Target, a TetR family transcriptional regulator from Streptosporangiaceae: MVEDHDPLAWLGALLMTAYEVLGKLMGRLPVPISLPIPEGPDGPDAVEAITRARAALRDQPMDDITRSMIDRMCLEWLTVLDLGAMVRLAGAEEWRLEAMSYGINRCFALAEVVGPRLEE

Starting minibinder: MEEFSFSSLLKKAKVLSDEMKDILEIFEEMLESGSDEKEEDKRAIDQIKEFLELSEKVIKSKDEDEAFRLFLRAMRVVASVFTSVGPRLLRRRR

This is the structural model for those sequences.
């Protein structure tokens, strides 16, 4: 829950939702890929998890277009994460928050296309 | 995966719906008070209402695949809403 309507906290929650969606889609691949949820200080690093998942994605026995869309979701996710880090370091410029919003939107748009393509 | 179960999906939809209702009230109040950005605020209100409609369908859905598809569409909408809502909320602060 985003208290006091903090835009960065809200975007962070959406970004984590996108990560979970990505994990669900990767679990539906011909050779399922496990995408662990980062939990607490001892949890796995999301960047490392996505990097490993991208490597495993290259070998999937599936069409190139769908594979490419999932890979793009991973890159969009990482890009939004970096924008969030820049918001913390350089301040909450409106254009940065807008860019994060568009990137998250694209992640969900890609998921909406990919989901049916993973149907069996 | 196990972390994105049907139950977790419904919970996320409900939490976001409650939050968007609060934001909807804020924007409706701004419009009544004579907003400088009336068209932008009207668009945000419309997008929030679209999200709330989709979210209600997710919560009431009996089919997990249908619920997931509706959820993704709802997430696209709410992510888009932020392009106009976030900066306005930063400046206003509820």
């Amino acid at each position: 829950m985003v208290e006091d309507h903090d835009p960065l906290a809200w975007l962070g929650a959406l970004l984590m939702t996108a990560y979970e969606v990505l994990g669900k889609l990767m679990g539906r691949l011909p050779v399922p890929i496990s995408l662990p949820i980062p939990e607490g200080p001892d949890g796995p690093d999301a960047v490392e998890a996505i990097t490993r998942a991208r490597a495993a994605l290259r070998d999937q026995p599936m069409d190139d277009i769908t594979r490419s869309m999932i890979d793009r979701m991973c890159l969009e996710w990482l890009t939004v994460l970096d924008l969030g880090a820049m918001v913390r370091l350089a301040g909450a410029e409106e254009w940065r928050l807008e860019a994060m919003s568009y990137g998250i939107n694209r992640c969900f748009a890609l998921a909406e296309v990919v989901g049916p393509r993973l149907e069996e | 995966m196990e972390e994105f179960s049907f139950s977790s999906l419904l919970k996320k939809a409900k939490v976001l719906s409650d939050e968007m209702k609060d934001i909807l009230e804020i924007f409706e109040e701004m419009l009544e008070s004579g907003s400088d950005e009336k068209e932008e605020d009207k668009r945000a209100i419309d997008q929030i209402k679209e999200f709330l409609e989709l979210s209600e369908k997710v919560i009431k859905s009996k089919d997990e695949d249908e619920a997931f598809r509706l959820f993704l569409r709802a997430m696209r909408v709410v992510a888009s809403v932020f392009t106009s809502v976030g900066p306005r909320l930063l400046r206003r602060r509820r």

All structures and outcomes below were computed by a model, and none was measured.

## Step 1

R73I/R76Y/R91T ranked far worse than the starting design. The binder's Arg73 and Arg76 had formed salt bridges with the target's Glu112, and its Arg91 with the target's Glu94. The uncharged replacements lost these, and Tyr76 also left the target's Phe108. Removing so much charge pairing at once may have been the cost.

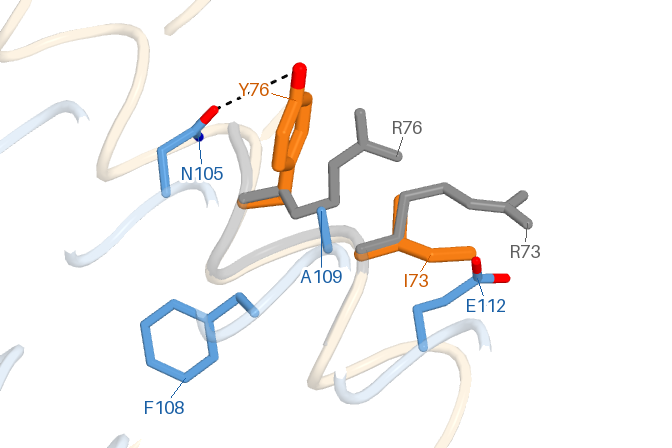
R76Y and R73I near target Asn105, Phe108, Ala109 and Glu112, with old side chains gray, new ones orange and target residues blue. Here and below, any dashes link polar atoms that lie close in one sampled model; the description keeps to bonds found in a majority of the models.

## Step 2

R76I/T83Q left the prediction about level, so the starting design remained the current lead. Ile76 gave up the salt bridge but still lay against the target's Phe108 and Ala109, while Gln83 touched target Ser101 as well as Tyr102. That particular bridge looked dispensable.

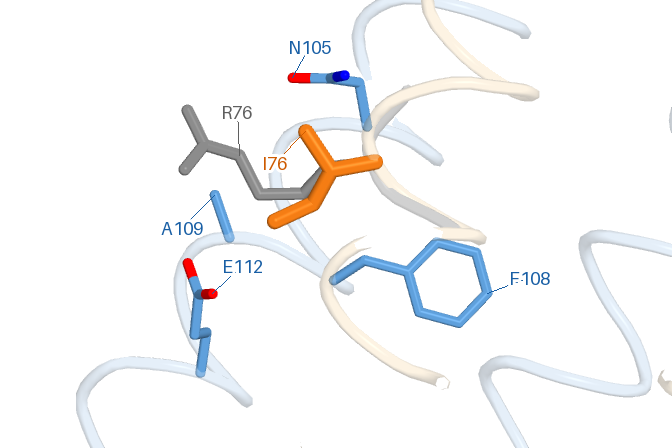
R76I beside target Asn105, Phe108, Ala109 and Glu112.

## Step 3

With E3D/F71I, computed binding went down sharply. The shorter Asp3 lost the target's Ile37, and Ile71, in the binder's third helix, lost the contact Phe71 had made with target Thr17. A branched side chain may have lacked the ring's reach, though the swaps were not separated.

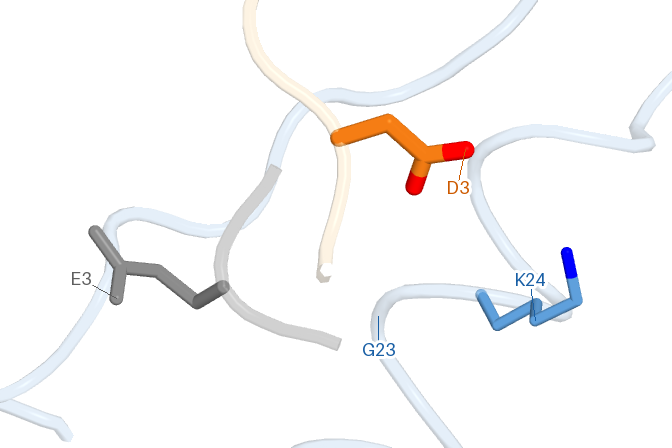
E3D near target Gly23 and Lys24, with the old binder overlaid on the new pose.

## Step 4

F71A/L90S also underperformed badly in silico. Ala71 did not reach the target's Thr17, and Ser90 only grazed target Pro7, where leucine had rested. The binder's Phe68 also lost target Val21 and Leu25, suggesting that the smaller side chains loosened the surrounding hydrophobic fit.

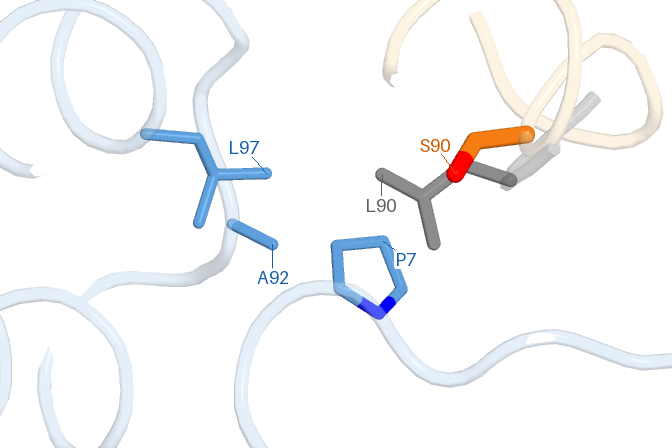
L90S near target Pro7, Ala92 and Leu97.

## Step 5

F68L/R69Q came out behind in the prediction. The binder's Phe68 had covered the target's Val21, Lys24 and Leu25, whereas leucine kept only Lys24. Gln69 picked up target Pro116, apparently too little to compensate.

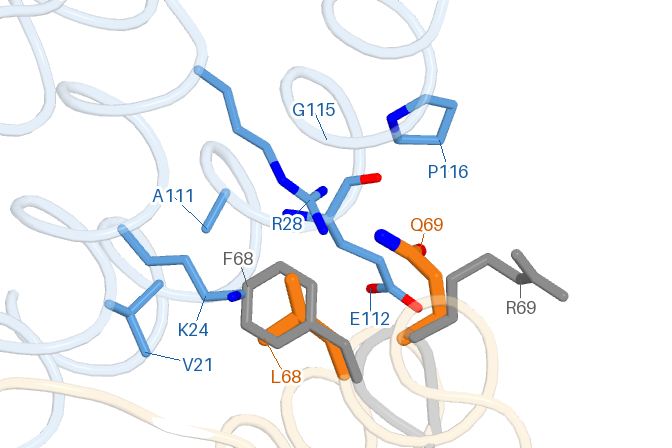
F68L and R69Q among target Val21, Lys24, Arg28, Ala111, Glu112, Gly115 and Pro116.

## Step 6

E19I/D22N/F82L was predicted to diminish binding. The binder's Phe82 had sat among the target's Pro7, Trp10, Leu11, Leu97 and Ser101; leucine reached only Trp10 and Leu14, probably underfilling this largely nonpolar site. In the first helix, Ile19 lost target Val2, and Asn22 stayed peripheral.

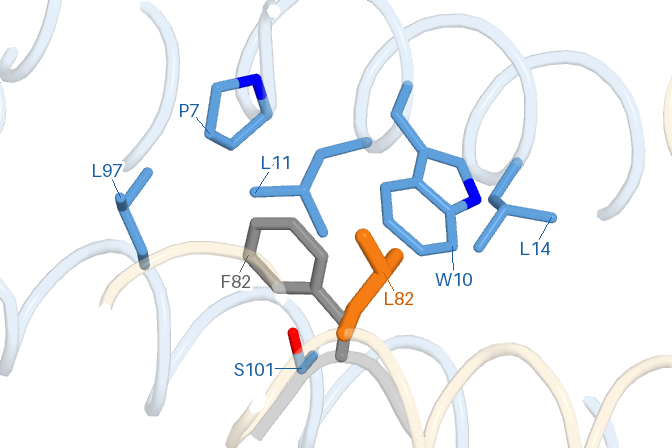
F82L among target Pro7, Trp10, Leu11, Leu14, Leu97 and Ser101.

## Step 7

F6M/A79V outperformed the starting design in silico and became the current lead. Val79 gave up alanine's backbone hydrogen bond to target Ser101 and its contact with Ile104, but reached the target's Phe108. Met6 merely brushed target Lys24, while the binder's nearby Phe4 gained target Tyr19, Gly23 and Leu35. Added nonpolar contact at either site could explain the gain.

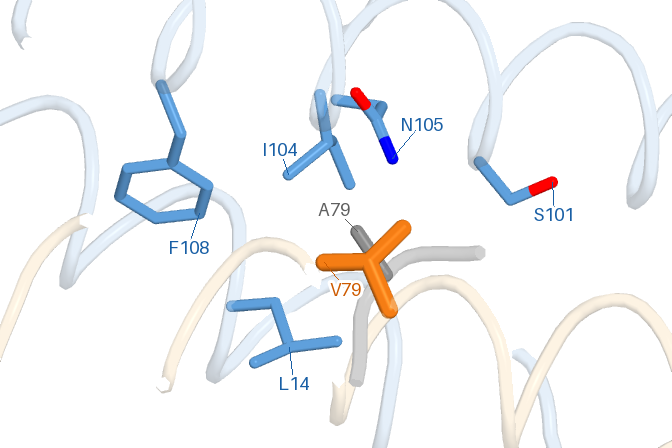
A79V beside target Leu14, Ser101, Ile104, Asn105 and Phe108.

## Step 8

D65Y/F71Q/F82M ranked far below the current lead. Tyr65 exchanged a salt bridge to the target's Arg28 for contact with its Gly115 and Pro116, and Gln71 lost target Thr17. Met82 still touched target Trp10. Every replacement of the binder's Phe71 so far had accompanied a large drop, pointing to that ring without isolating it.

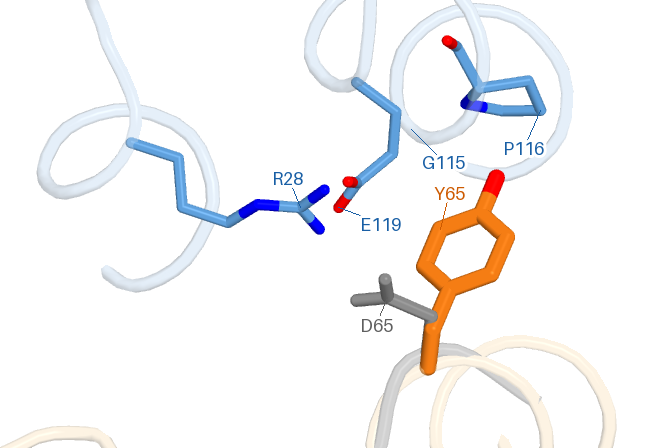
D65Y near target Arg28, Gly115, Pro116 and Glu119.

## Step 9

Computed binding went down with R69N/R73Q/L90Y. Asn69 lost arginine's salt bridge to the target's Glu119. Gln73, like its predecessor in this lead, only skimmed target Glu112, and Tyr90 kept target Pro7. Less positive charge facing these glutamates was a plausible cause.

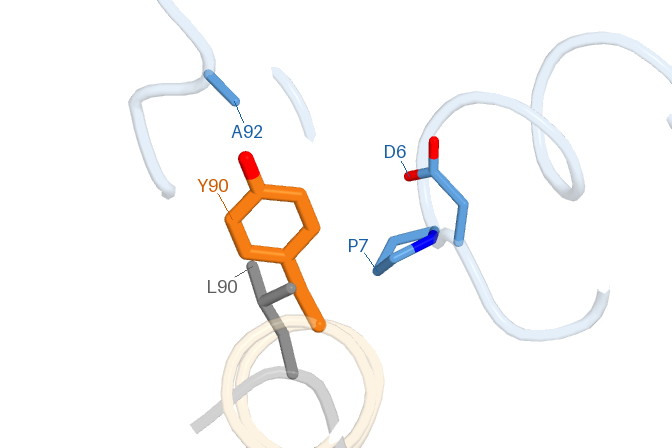
L90Y near target Asp6, Pro7 and Ala92.

## Step 10

K12R/R76I ranked about even with the current lead and was not kept. Arg12 preserved lysine's salt bridge to the target's Glu20 and added a hydrogen bond to the backbone of target Ala13. Ile76 lost polar links to target Asn105 and Glu112 but retained Phe108 and Ala109. The changes may have cancelled, or each mattered little.

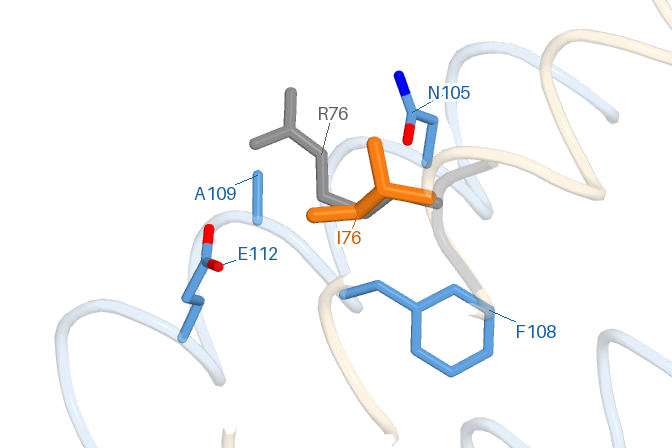
R76I beside target Asn105, Phe108, Ala109 and Glu112.

## Step 11

L16F/G86L was predicted to boost binding and became the current lead. In the first helix, Phe16 settled against the target's Ala13 and Leu14, where leucine had hardly made contact. In the third, Leu86 reached target Pro7, Glu94 and Leu97, which glycine could not. Both plausibly buried more nonpolar surface, and leucine also suits a helix better than glycine.

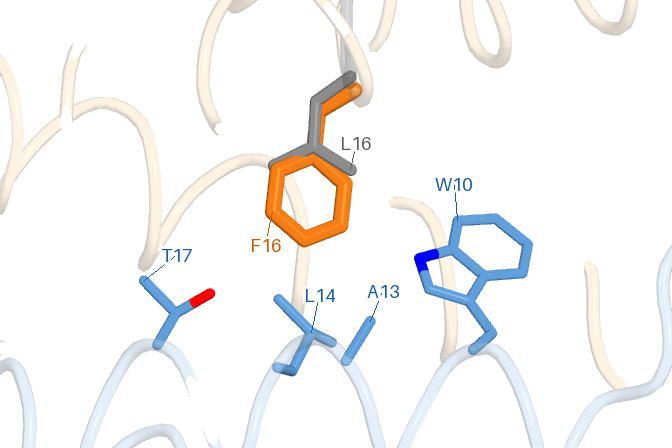
L16F beside target Trp10, Ala13, Leu14 and Thr17.

## Step 12

E3Q/D65N/R93L made no real difference to the prediction and was set aside. Gln3 rested more fully on the target's Ile37. Asn65 replaced the salt bridge to target Arg28 with a hydrogen bond and removed a negative charge near target Glu119. Leu93 traded a bridge to target Asp6 for contact with Pro7. These looked like even exchanges.

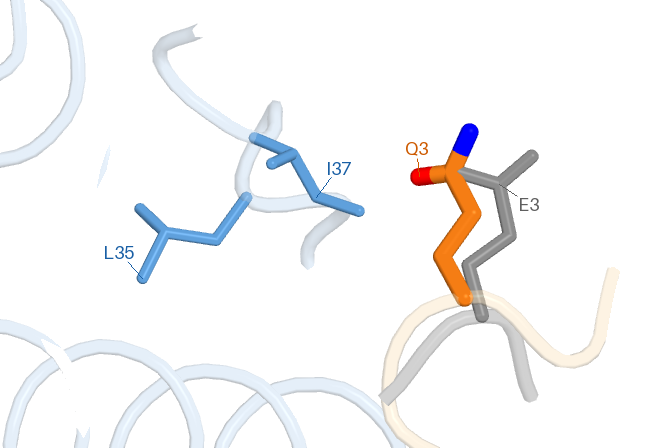
E3Q near target Leu35 and Ile37.

## Step 13

F4Q/E64D ranked level with the current lead, which stayed. In the binder's opening loop, Phe4 had touched the target's Tyr19, Glu20, Gly23, Lys24, Leu35 and Ile37; Gln4 made only a backbone hydrogen bond to Lys24. Asp64 lost a salt bridge to that lysine. The contacts did not explain why these losses cost so little.

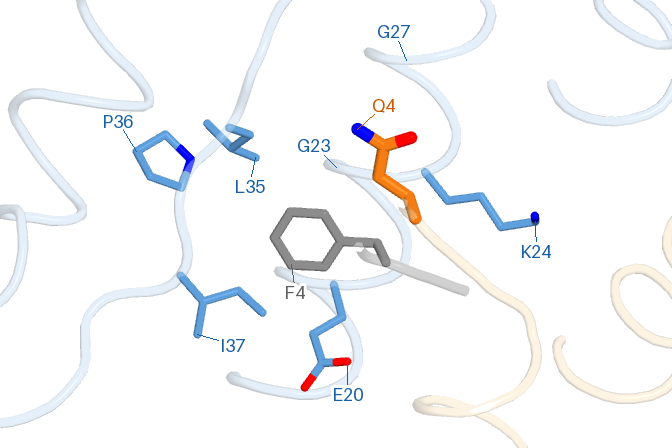
F4Q among target Glu20, Gly23, Lys24, Gly27, Leu35, Pro36 and Ile37.

## Step 14

Computed binding held steady with E19D/E64D/R93S, which was not carried forward. Asp19 stayed at the fringe of the target's His5, while Asp64 and Ser93 lost salt bridges to target Lys24 and Asp6, respectively. Such pairs may contribute little when exposed to water.

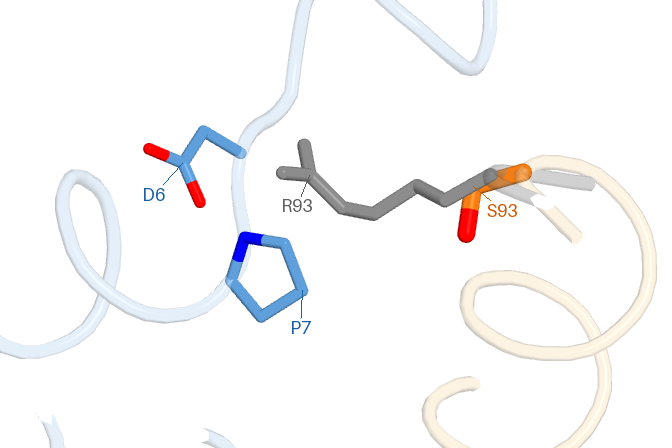
R93S near target Asp6 and Pro7.

## Step 15

F4Q/F16S/L89I came out behind the current lead in silico. Gln4 made no lasting contact, Ser16 lost the target's Ala13 and Leu14, and Ile89 shifted from target Trp10 to Pro7. Since F4Q had been tolerated in step 13, the other swaps were likelier causes, alone or in combination with it.

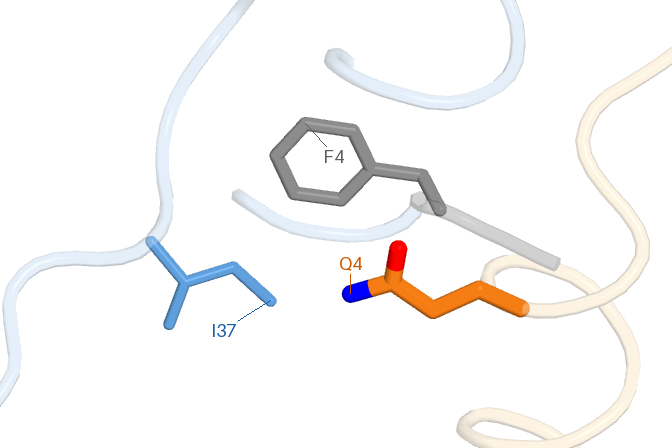
F4Q near target Ile37, with the old binder overlaid on the new pose.

## Step 16

F4H/I26E/V78N ranked better than the current lead and replaced it. His4 kept phenylalanine's contacts and added a hydrogen bond to the backbone of target Leu35. Glu26 stayed against the target's Met1 and Val2 and hydrogen-bonded to their backbone. Asn78 kept target Leu14 and turned a nonpolar contact with target Trp10 into a hydrogen bond. Adding polar bonds while retaining most of the fit probably helped, though no swap was isolated.

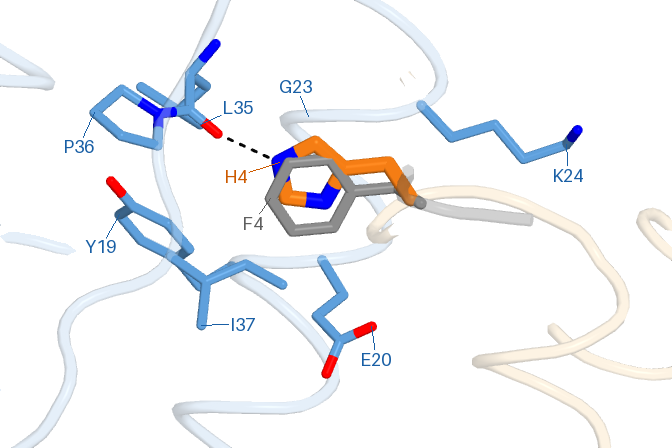
F4H among target Tyr19, Glu20, Gly23, Lys24, Leu35, Pro36 and Ile37.

## What the predictions favor

The best design overall carried F4H/F6M/L16F/I26E/V78N/A79V/G86L and ranked far better than the start, with a confidently predicted interface.

Final sequence: MEEHSMSSLLKKAKVFSDEMKDILEEFEEMLESGSDEKEEDKRAIDQIKEFLELSEKVIKSKDEDEAFRLFLRAMRVNVSVFTSVLPRLLRRRR

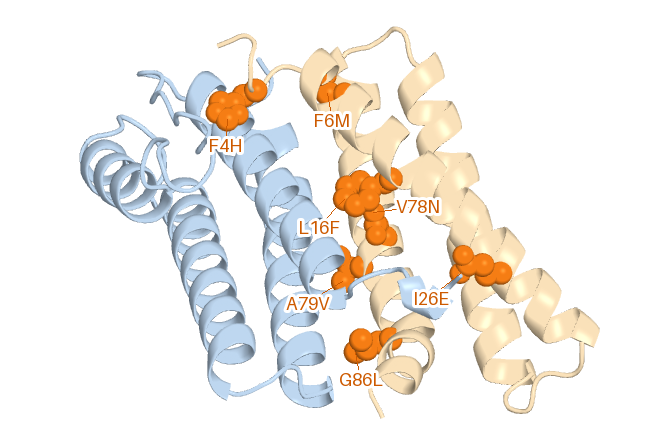
The final complex, with the target pale blue, the binder pale orange and side chains that differ from the start as orange spheres.

The predictions favored a broad hydrophobic face on the binder's third helix: Phe68 against target Val21 and Leu25, Phe71 against Thr17, and Phe82 between Trp10 and Leu97. Designs that added nonpolar bulk came out ahead, with binder Val79 at target Phe108, Leu86 at Pro7 and Leu97, and first-helix Phe16 at Ala13 and Leu14. Hydrogen-bonding side chains were favored together at binder positions 4, 26 and 78, facing the target's Leu35 backbone, N-terminus and Trp10.

Charge requirements looked looser. Salt bridges from binder positions 64, 65, 76 and 93 could be given up without a net predicted cost, whereas designs lacking Arg69 or Arg73, which faced target Glu119 and Glu112, ranked worse. Because swaps always came in groups, these assignments remained inferences. The predictions argued against removing several arginines at once, and against replacing the rings at binder positions 16, 68, 82 and especially 71 with smaller or nonaromatic side chains.